Client: This site on the bacterial UPF0235 protein COZ71_02650 is crowded with lysines, whose flexible, positively charged side chains are comfortable in water. How does an antibody Fv grip such a surface? I number its heavy chain (HC), its light chain (LC) and the target sequentially.

Target: MKTLYLNIKLQPSASKNEIVGQEGQFIRVRVQSPPVDGKANKALINLLAKELGVKKAQVSIISGQTSRMKRVQVQVEDGA

Starting Fv: VH: QITLKESGPTLVKPTQTLTLTCTVSGFSLTDYSVHWIRQPPGKALEWLGVIFKRGTTRYNAAFMSRLTITKDNSKNQVVLTMNNMDPVDTATYYCARDTITNWYPEYWGQGTLVTVSS VL: DIQMTQSPSSLSASVGDRVTITCKASQDISDDVAWYQQKPGKAPKLLIYDASNRETGVPDRFSGSGYGTDFTFTISSLQPEDIATYFCQQDYDIPVTFGQGTKLEIK

Here is the predicted structure of the unmutated complex.
Amino acid sequence: MKTLYLNIKLQPSASKNEIVGQEGQFIRVRVQSPPVDGKANKALINLLAKELGVKKAQVSIISGQTSRMKRVQVQVEDGA
Amino acid sequence: QITLKESGPTLVKPTQTLTLTCTVSGFSLTDYSVHWIRQPPGKALEWLGVIFKRGTTRYNAAFMSRLTITKDNSKNQVVLTMNNMDPVDTATYYCARDTITNWYPEYWGQGTLVTVSS
Amino acid sequence: DIQMTQSPSSLSASVGDRVTITCKASQDISDDVAWYQQKPGKAPKLLIYDASNRETGVPDRFSGSGYGTDFTFTISSLQPEDIATYFCQQDYDIPVTFGQGTKLEIK
Repeated sequence: MKTLYLNIKLQPSASKNEIVGQEGQFIRVRVQSPPVDGKANKALINLLAKELGVKKAQVSIISGQTSRMKRVQVQVEDGA
Repeated sequence: QITLKESGPTLVKPTQTLTLTCTVSGFSLTDYSVHWIRQPPGKALEWLGVIFKRGTTRYNAAFMSRLTITKDNSKNQVVLTMNNMDPVDTATYYCARDTITNWYPEYWGQGTLVTVSS
Repeated sequence: DIQMTQSPSSLSASVGDRVTITCKASQDISDDVAWYQQKPGKAPKLLIYDASNRETGVPDRFSGSGYGTDFTFTISSLQPEDIATYFCQQDYDIPVTFGQGTKLEIK
């Protein structure tokens, strides 16, 4: 089990859900969900879990809960 | 129009290996995850596993020693292989596509009943 | 594994009645619940996702609510075509798990 850290720039209320790519030190991610009641954060967690092939519970936003700039922790199996 | 269709044998003997193919249309396997779910007669649905768009898999631990999910993106096919079948594995088997951001199977195949008996 | 305990197991109601079905999760799963309708011999149909959001094309008489461990699915005015079995499902953690279902009949 290894811990992976991702720096995310989240764009809520976008036209589609996608991982755009690396932008400087951040990975830019767009989600359709609005930035209310944690909906955009939930969409981010779900999208990253599917992209990395991990459980949703293995993905946590550890800073930036109310910010577009987020640090995300992912628990992955060795060799991921 | 999004469709999924399960195909394969409807009768399998105990200890044999089951292979089911899910043929998809209306979406790309490079963009969406596909789940396998089964329903024993008169019982609740049981999630078997998922293959993600990148080809990584996750399995229900109860089946993981005998379960393999693979896919061929160019053929629009997702394949379930389950070894060492037992009569308790008799069920209707479904493949289903989830949404991009949620793990809720949204589009389901019509299912195929697989009977395991000697 | 997260268990989804659904009640009642069966329910008989008249056309026009308000019908309520509940699911209780064995742990806090925030709003990570979906509700499905399954007619005999057919695959399940997704009605509600994330506890309260209607899937596209689902009539507005179907609704859901809840957060944490207790979730409710409601049909505000029962129609003849609503005869089916209804289940909840959690997607908070793997394995994805389903309630045992509620069989709805019209009396």

Consultant: It pairs the charges and covers the lysines' hydrocarbon stems. Acidic LC residues meet target K42 and K56, HC D98 meets target K50, and HC F52 and W103 lie against that same lysine. Basic residues in CDR-H2 answer target E51 and E77. Every structure and outcome here is a computational prediction, with no laboratory measurement behind it.

Client: With that as the working design, what does HC W103V do in CDR-H3?

Consultant: Predicted affinity is lower. The tryptophan rests against target K50, V54 and K56. The valine variant has no reliable placement, but so small a side chain probably cannot span that surface.

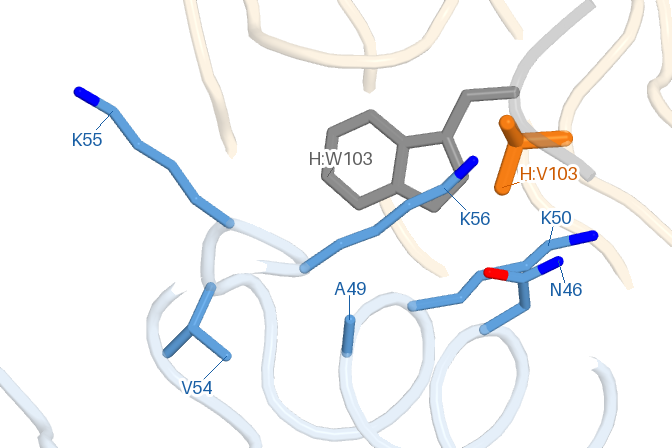
HC W103V near target K50, V54 and K56, with the old side chain gray, the new one orange and target residues blue. Each close-up shows one of several predicted models, with close polar atoms joined by dashes; the text follows the consensus of the predictions, so the two can differ.

Client: And next door, HC Y104K?

Consultant: The modelled interaction gets weaker. The tyrosine has no lasting contact with the target and the variant's pose is uncertain, so contacts don't explain it. Extra positive charge may be unwelcome near so many lysines.

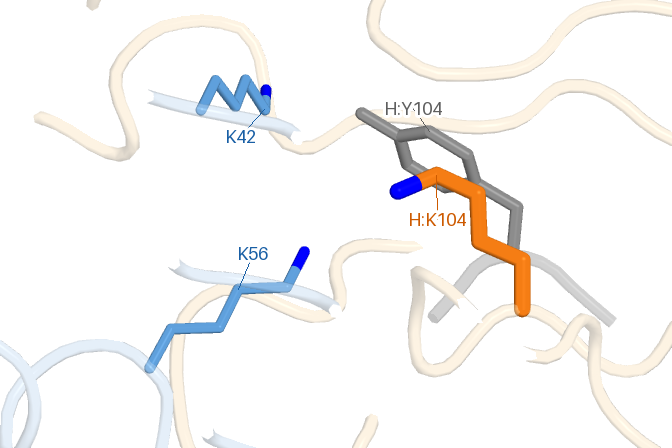
HC Y104K with target K42 and K56.

Client: What about HC N102D + LC D50G, in CDR-H3 and CDR-L2?

Consultant: The pair lowers predicted affinity. HC N102 hydrogen-bonds to target N46 and, through backbone, K50, while LC D50 forms a salt bridge with target K42. The new arrangement is unclear. Glycine cannot supply that bridge, though either substitution could be responsible.

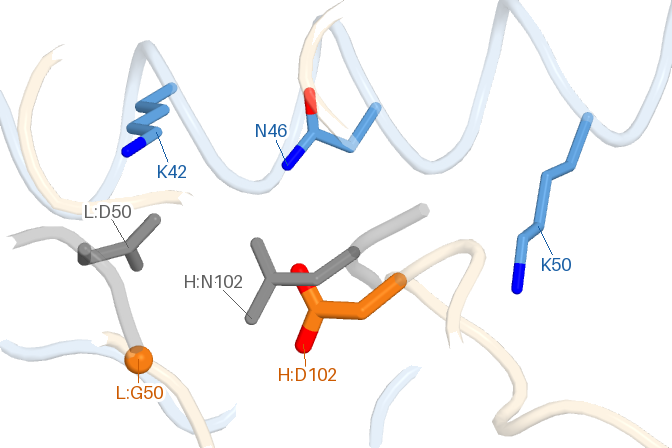
HC N102D + LC D50G with target K42, N46 and K50.

Client: How does HC F52S fare in CDR-H2?

Consultant: It weakens the modelled interaction. The phenylalanine ring covers target K50 and G53, where the lack of a side chain leaves backbone accessible. No trustworthy pose emerges for serine, which is presumably too small and polar to replace the ring.

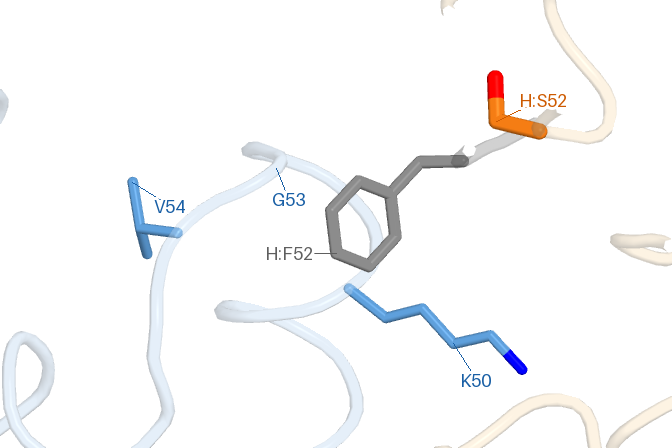
HC F52S beside target K50, G53 and V54.

Client: And HC R58H + LC D93W, in CDR-H2 and CDR-L3?

Consultant: Predicted affinity comes out lower. HC R58 hydrogen-bonds to the backbone of target G53 and pairs with E77, while LC D93 grazes target K55 and A57. With the variant's geometry unsettled, I cannot separate losing the arginine from adding a bulky tryptophan.

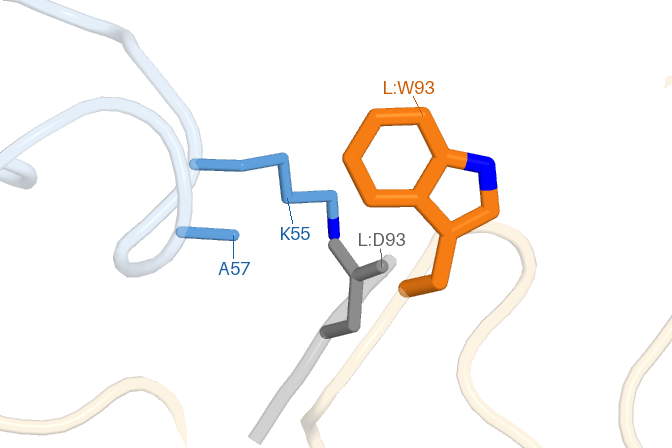
LC D93W with target K55 and A57.

Client: In the same loops, what comes of HC K53R + LC D91T?

Consultant: A weaker modelled interaction. HC K53 pairs with target E51, and LC D91 holds target K56 by a salt bridge and a backbone hydrogen bond. The new contacts are uncertain. Arginine keeps its position's charge while threonine does not, making the lost acid a plausible but unproven cause.

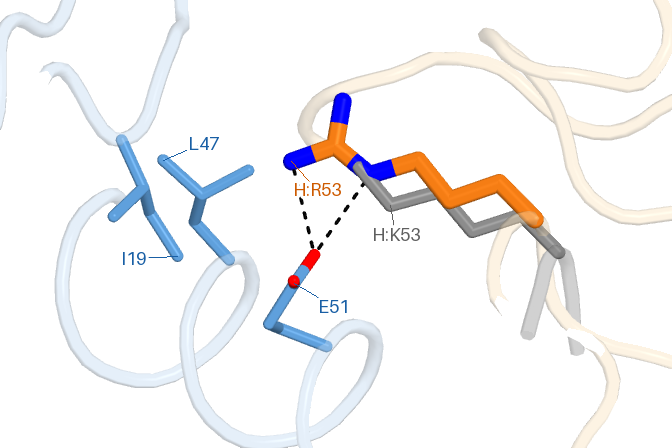
HC K53R with target I19, L47 and E51.

Client: What happens with HC D98P + T99V in CDR-H3?

Consultant: Predicted affinity is lower. Both original residues engage target K50, HC D98 by a salt bridge and HC T99 by a backbone hydrogen bond. Proline removes the charge and might distort the loop, but the variant cannot be placed reliably and valine may contribute too.

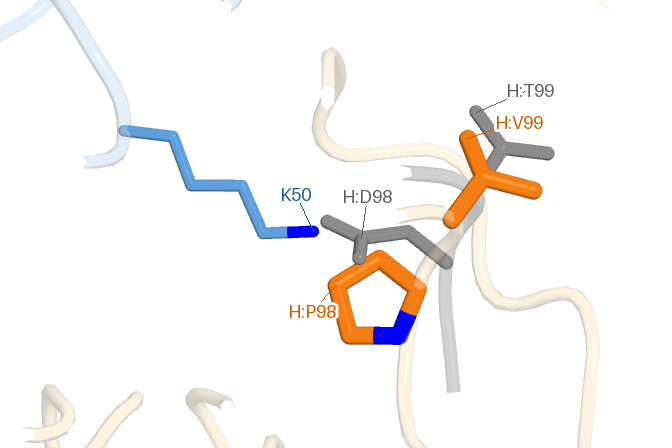
HC D98P + T99V beside target K50.

Client: Further along that loop, HC I100V + T101I?

Consultant: Predicted affinity is higher, and this becomes the working design. HC T101 touches target N17 and makes a backbone hydrogen bond to N46, whereas isoleucine nestles against N17, A43, N46 and L47. At HC 100, a backbone hydrogen bond to target K50 gives way to glancing contact with N17, L47 and K50. Covering nonpolar A43 and L47 likely helps, although the trial isolates neither substitution.

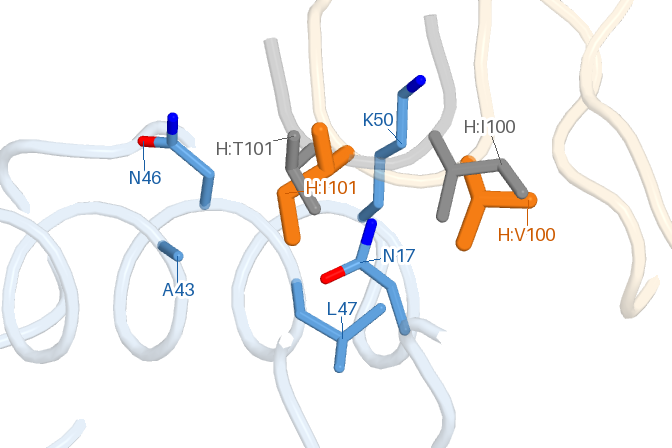
HC I100V + T101I with target N17, A43, N46, L47 and K50.

Client: What does LC D93Y do on its own?

Consultant: The modelled interaction gets much weaker. The aspartate only brushes target K55, and the variant has no dependable pose, so contacts hardly account for the size of the loss. Together with the earlier tryptophan, it suggests that this position prefers a small acid to a large ring.

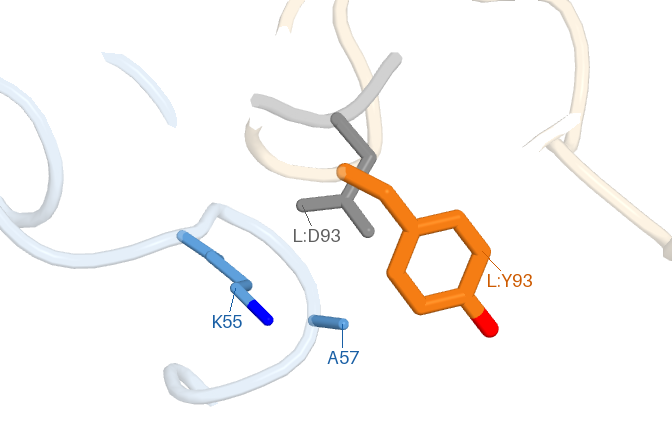
LC D93Y with target K55 and A57.

Client: And HC F52W + R58K in CDR-H2?

Consultant: Predicted affinity is about unchanged, so the working design stays. Tryptophan keeps the contact with target G53 but not K50, and lysine gives up the arginine's links to target G53 and E77. Either those links matter little or the larger ring compensates.

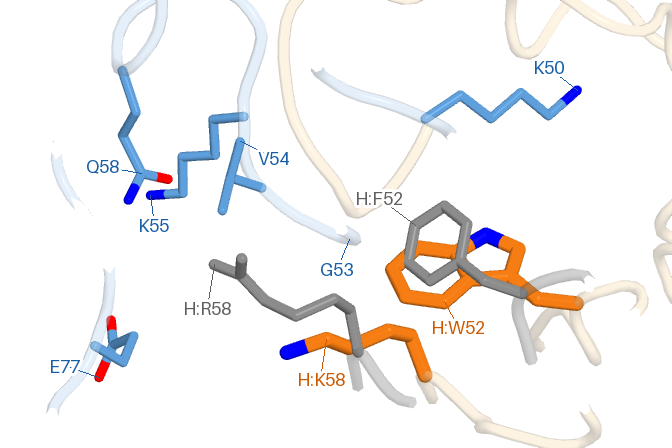
HC F52W + R58K with target K50, G53 and E77.

Client: How about HC I101D + LC I94S, in CDR-H3 and CDR-L3?

Consultant: Predicted affinity is far lower. HC I101 covers the patch around target A43 and L47, while LC I94 just skims target K55. The variant's placement is doubtful, but burying a carboxylate on nonpolar surface would be costly. The serine may add to the loss.

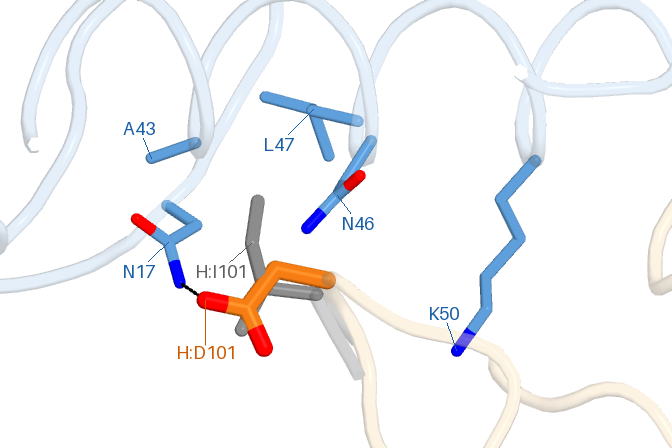
HC I101D with target N17, A43, N46 and L47.

Client: And HC F52H + I101Y?

Consultant: This greatly weakens the modelled interaction. It alters both the ring over target K50 and G53 and the isoleucine against A43 and L47, leaving no credible pose. Histidine may be too polar, tyrosine too bulky, or both.

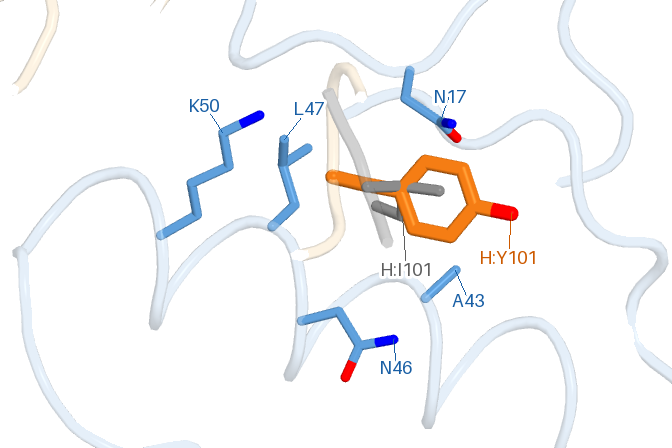
HC I101Y with target N17, A43, N46 and L47.

Client: What follows from HC R54I + LC Y92F, in CDR-H2 and CDR-L3?

Consultant: Lower predicted affinity. HC R54 lies along target E51 and forms a salt bridge with it, while LC Y92 only grazes target K56. The new contacts are unresolved. I suspect the missing positive charge, though the tyrosine's hydroxyl disappears in the same trial.

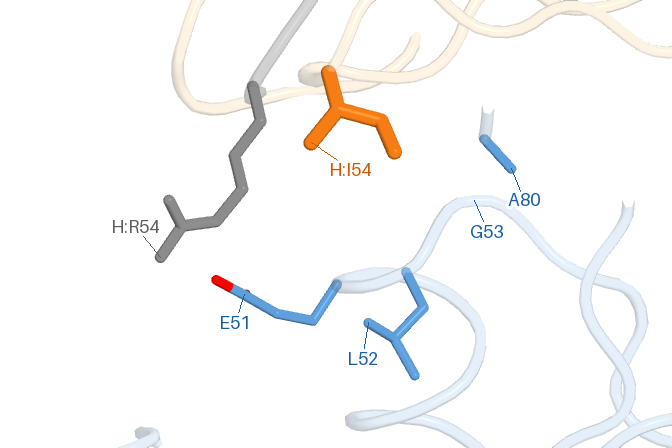
HC R54I with target E51, L52 and G53.

Client: What does HC T56Q do in CDR-H2?

Consultant: The modelled interaction gets stronger, and the substitution joins the working design. Threonine scarcely reaches target G53, whereas glutamine rests on it and hydrogen-bonds to the backbone of L52, probably thanks to its longer reach. Elsewhere, HC N102 regains its hydrogen bond to target N46, and HC W103 picks up contact with target K55.

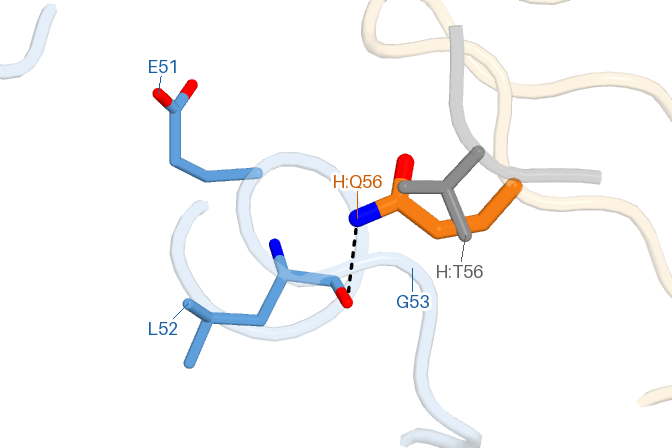
HC T56Q with target E51, L52 and G53.

Client: And at the same position, HC Q56F?

Consultant: Predicted affinity is lower, so glutamine stays. The ring lies against target L52, G53 and A80 but loses the hydrogen bond. LC D50 regains its bridge to target K42, while HC W103 lets go of target K55. Here a hydrogen bond seems worth more than added packing.

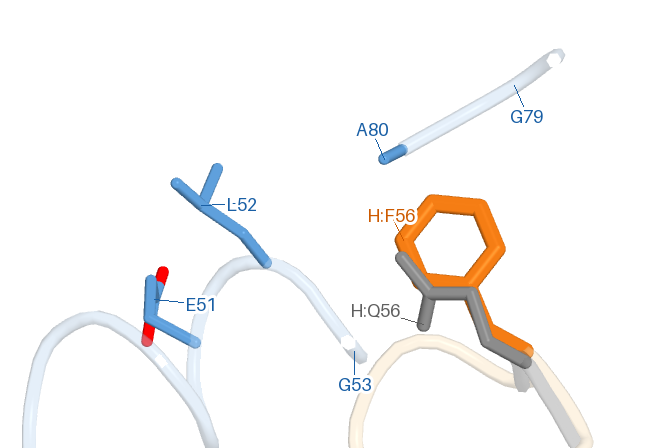
HC Q56F with target L52, G53 and A80.

Client: What about HC P105A + LC Y92D, in CDR-H3 and CDR-L3?

Consultant: Together they give higher predicted affinity, and both enter the working design. The aspartate turns a faint touch on target K56 into a salt bridge, although HC W103 loses contact with target K55. HC 105 has no stable target contact either way. Charge pairing is the simplest explanation, but removing proline could also affect the loop.

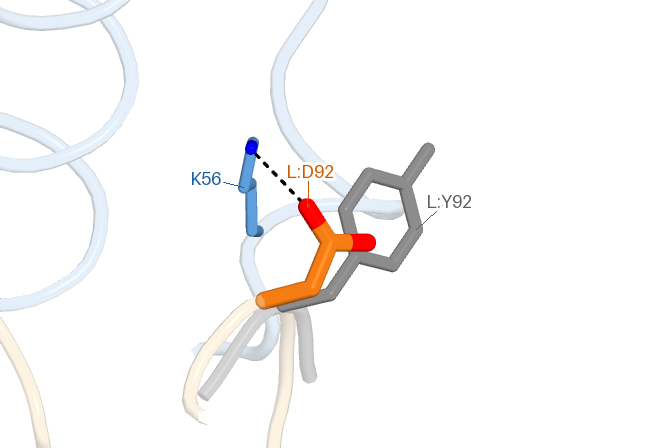
LC Y92D beside target K56.

Client: Which design comes out best overall?

Consultant: The one carrying HC T56Q + I100V + T101I + P105A + LC Y92D. Its predicted affinity is far higher than the starting design's, with moderate confidence in the modelled interface.

Final Fv: VH: QITLKESGPTLVKPTQTLTLTCTVSGFSLTDYSVHWIRQPPGKALEWLGVIFKRGQTRYNAAFMSRLTITKDNSKNQVVLTMNNMDPVDTATYYCARDTVINWYAEYWGQGTLVTVSS VL: DIQMTQSPSSLSASVGDRVTITCKASQDISDDVAWYQQKPGKAPKLLIYDASNRETGVPDRFSGSGYGTDFTFTISSLQPEDIATYFCQQDDDIPVTFGQGTKLEIK

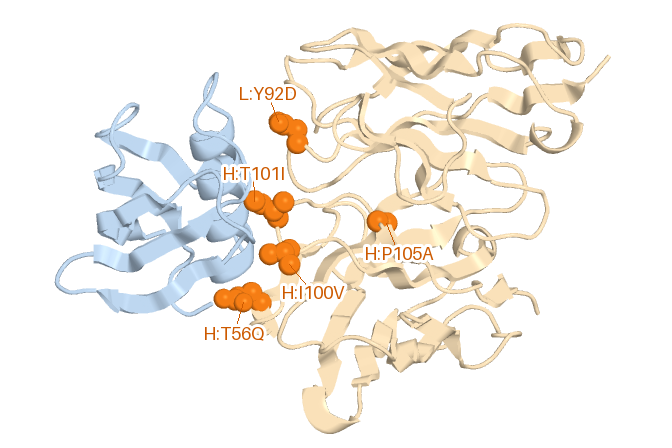
The final complex, with the target pale blue, the binder pale orange and side chains that differ from the start as orange spheres.

Client: So what does this target want from a binder?

Consultant: The predictions favor acids facing its lysines: LC D31 and D32 at target K42, LC D32 and D92 at target K56, and HC D98 at target K50. Opposite target E51 they favor the basic HC K53 and R54.

Around those charges, they favor large aromatics at HC 52 and 103, a branched nonpolar side chain at HC 101 over target A43 and L47, and amides at HC 56 and 102 to hydrogen-bond with the target's L52 backbone and N46. Several of these preferences rest on paired substitutions and remain tentative.

They argue against shrinking those aromatics, putting lysine at HC 104, or placing a ring at HC 56 or LC 93, and probably against an acid or a bulky ring at HC 101.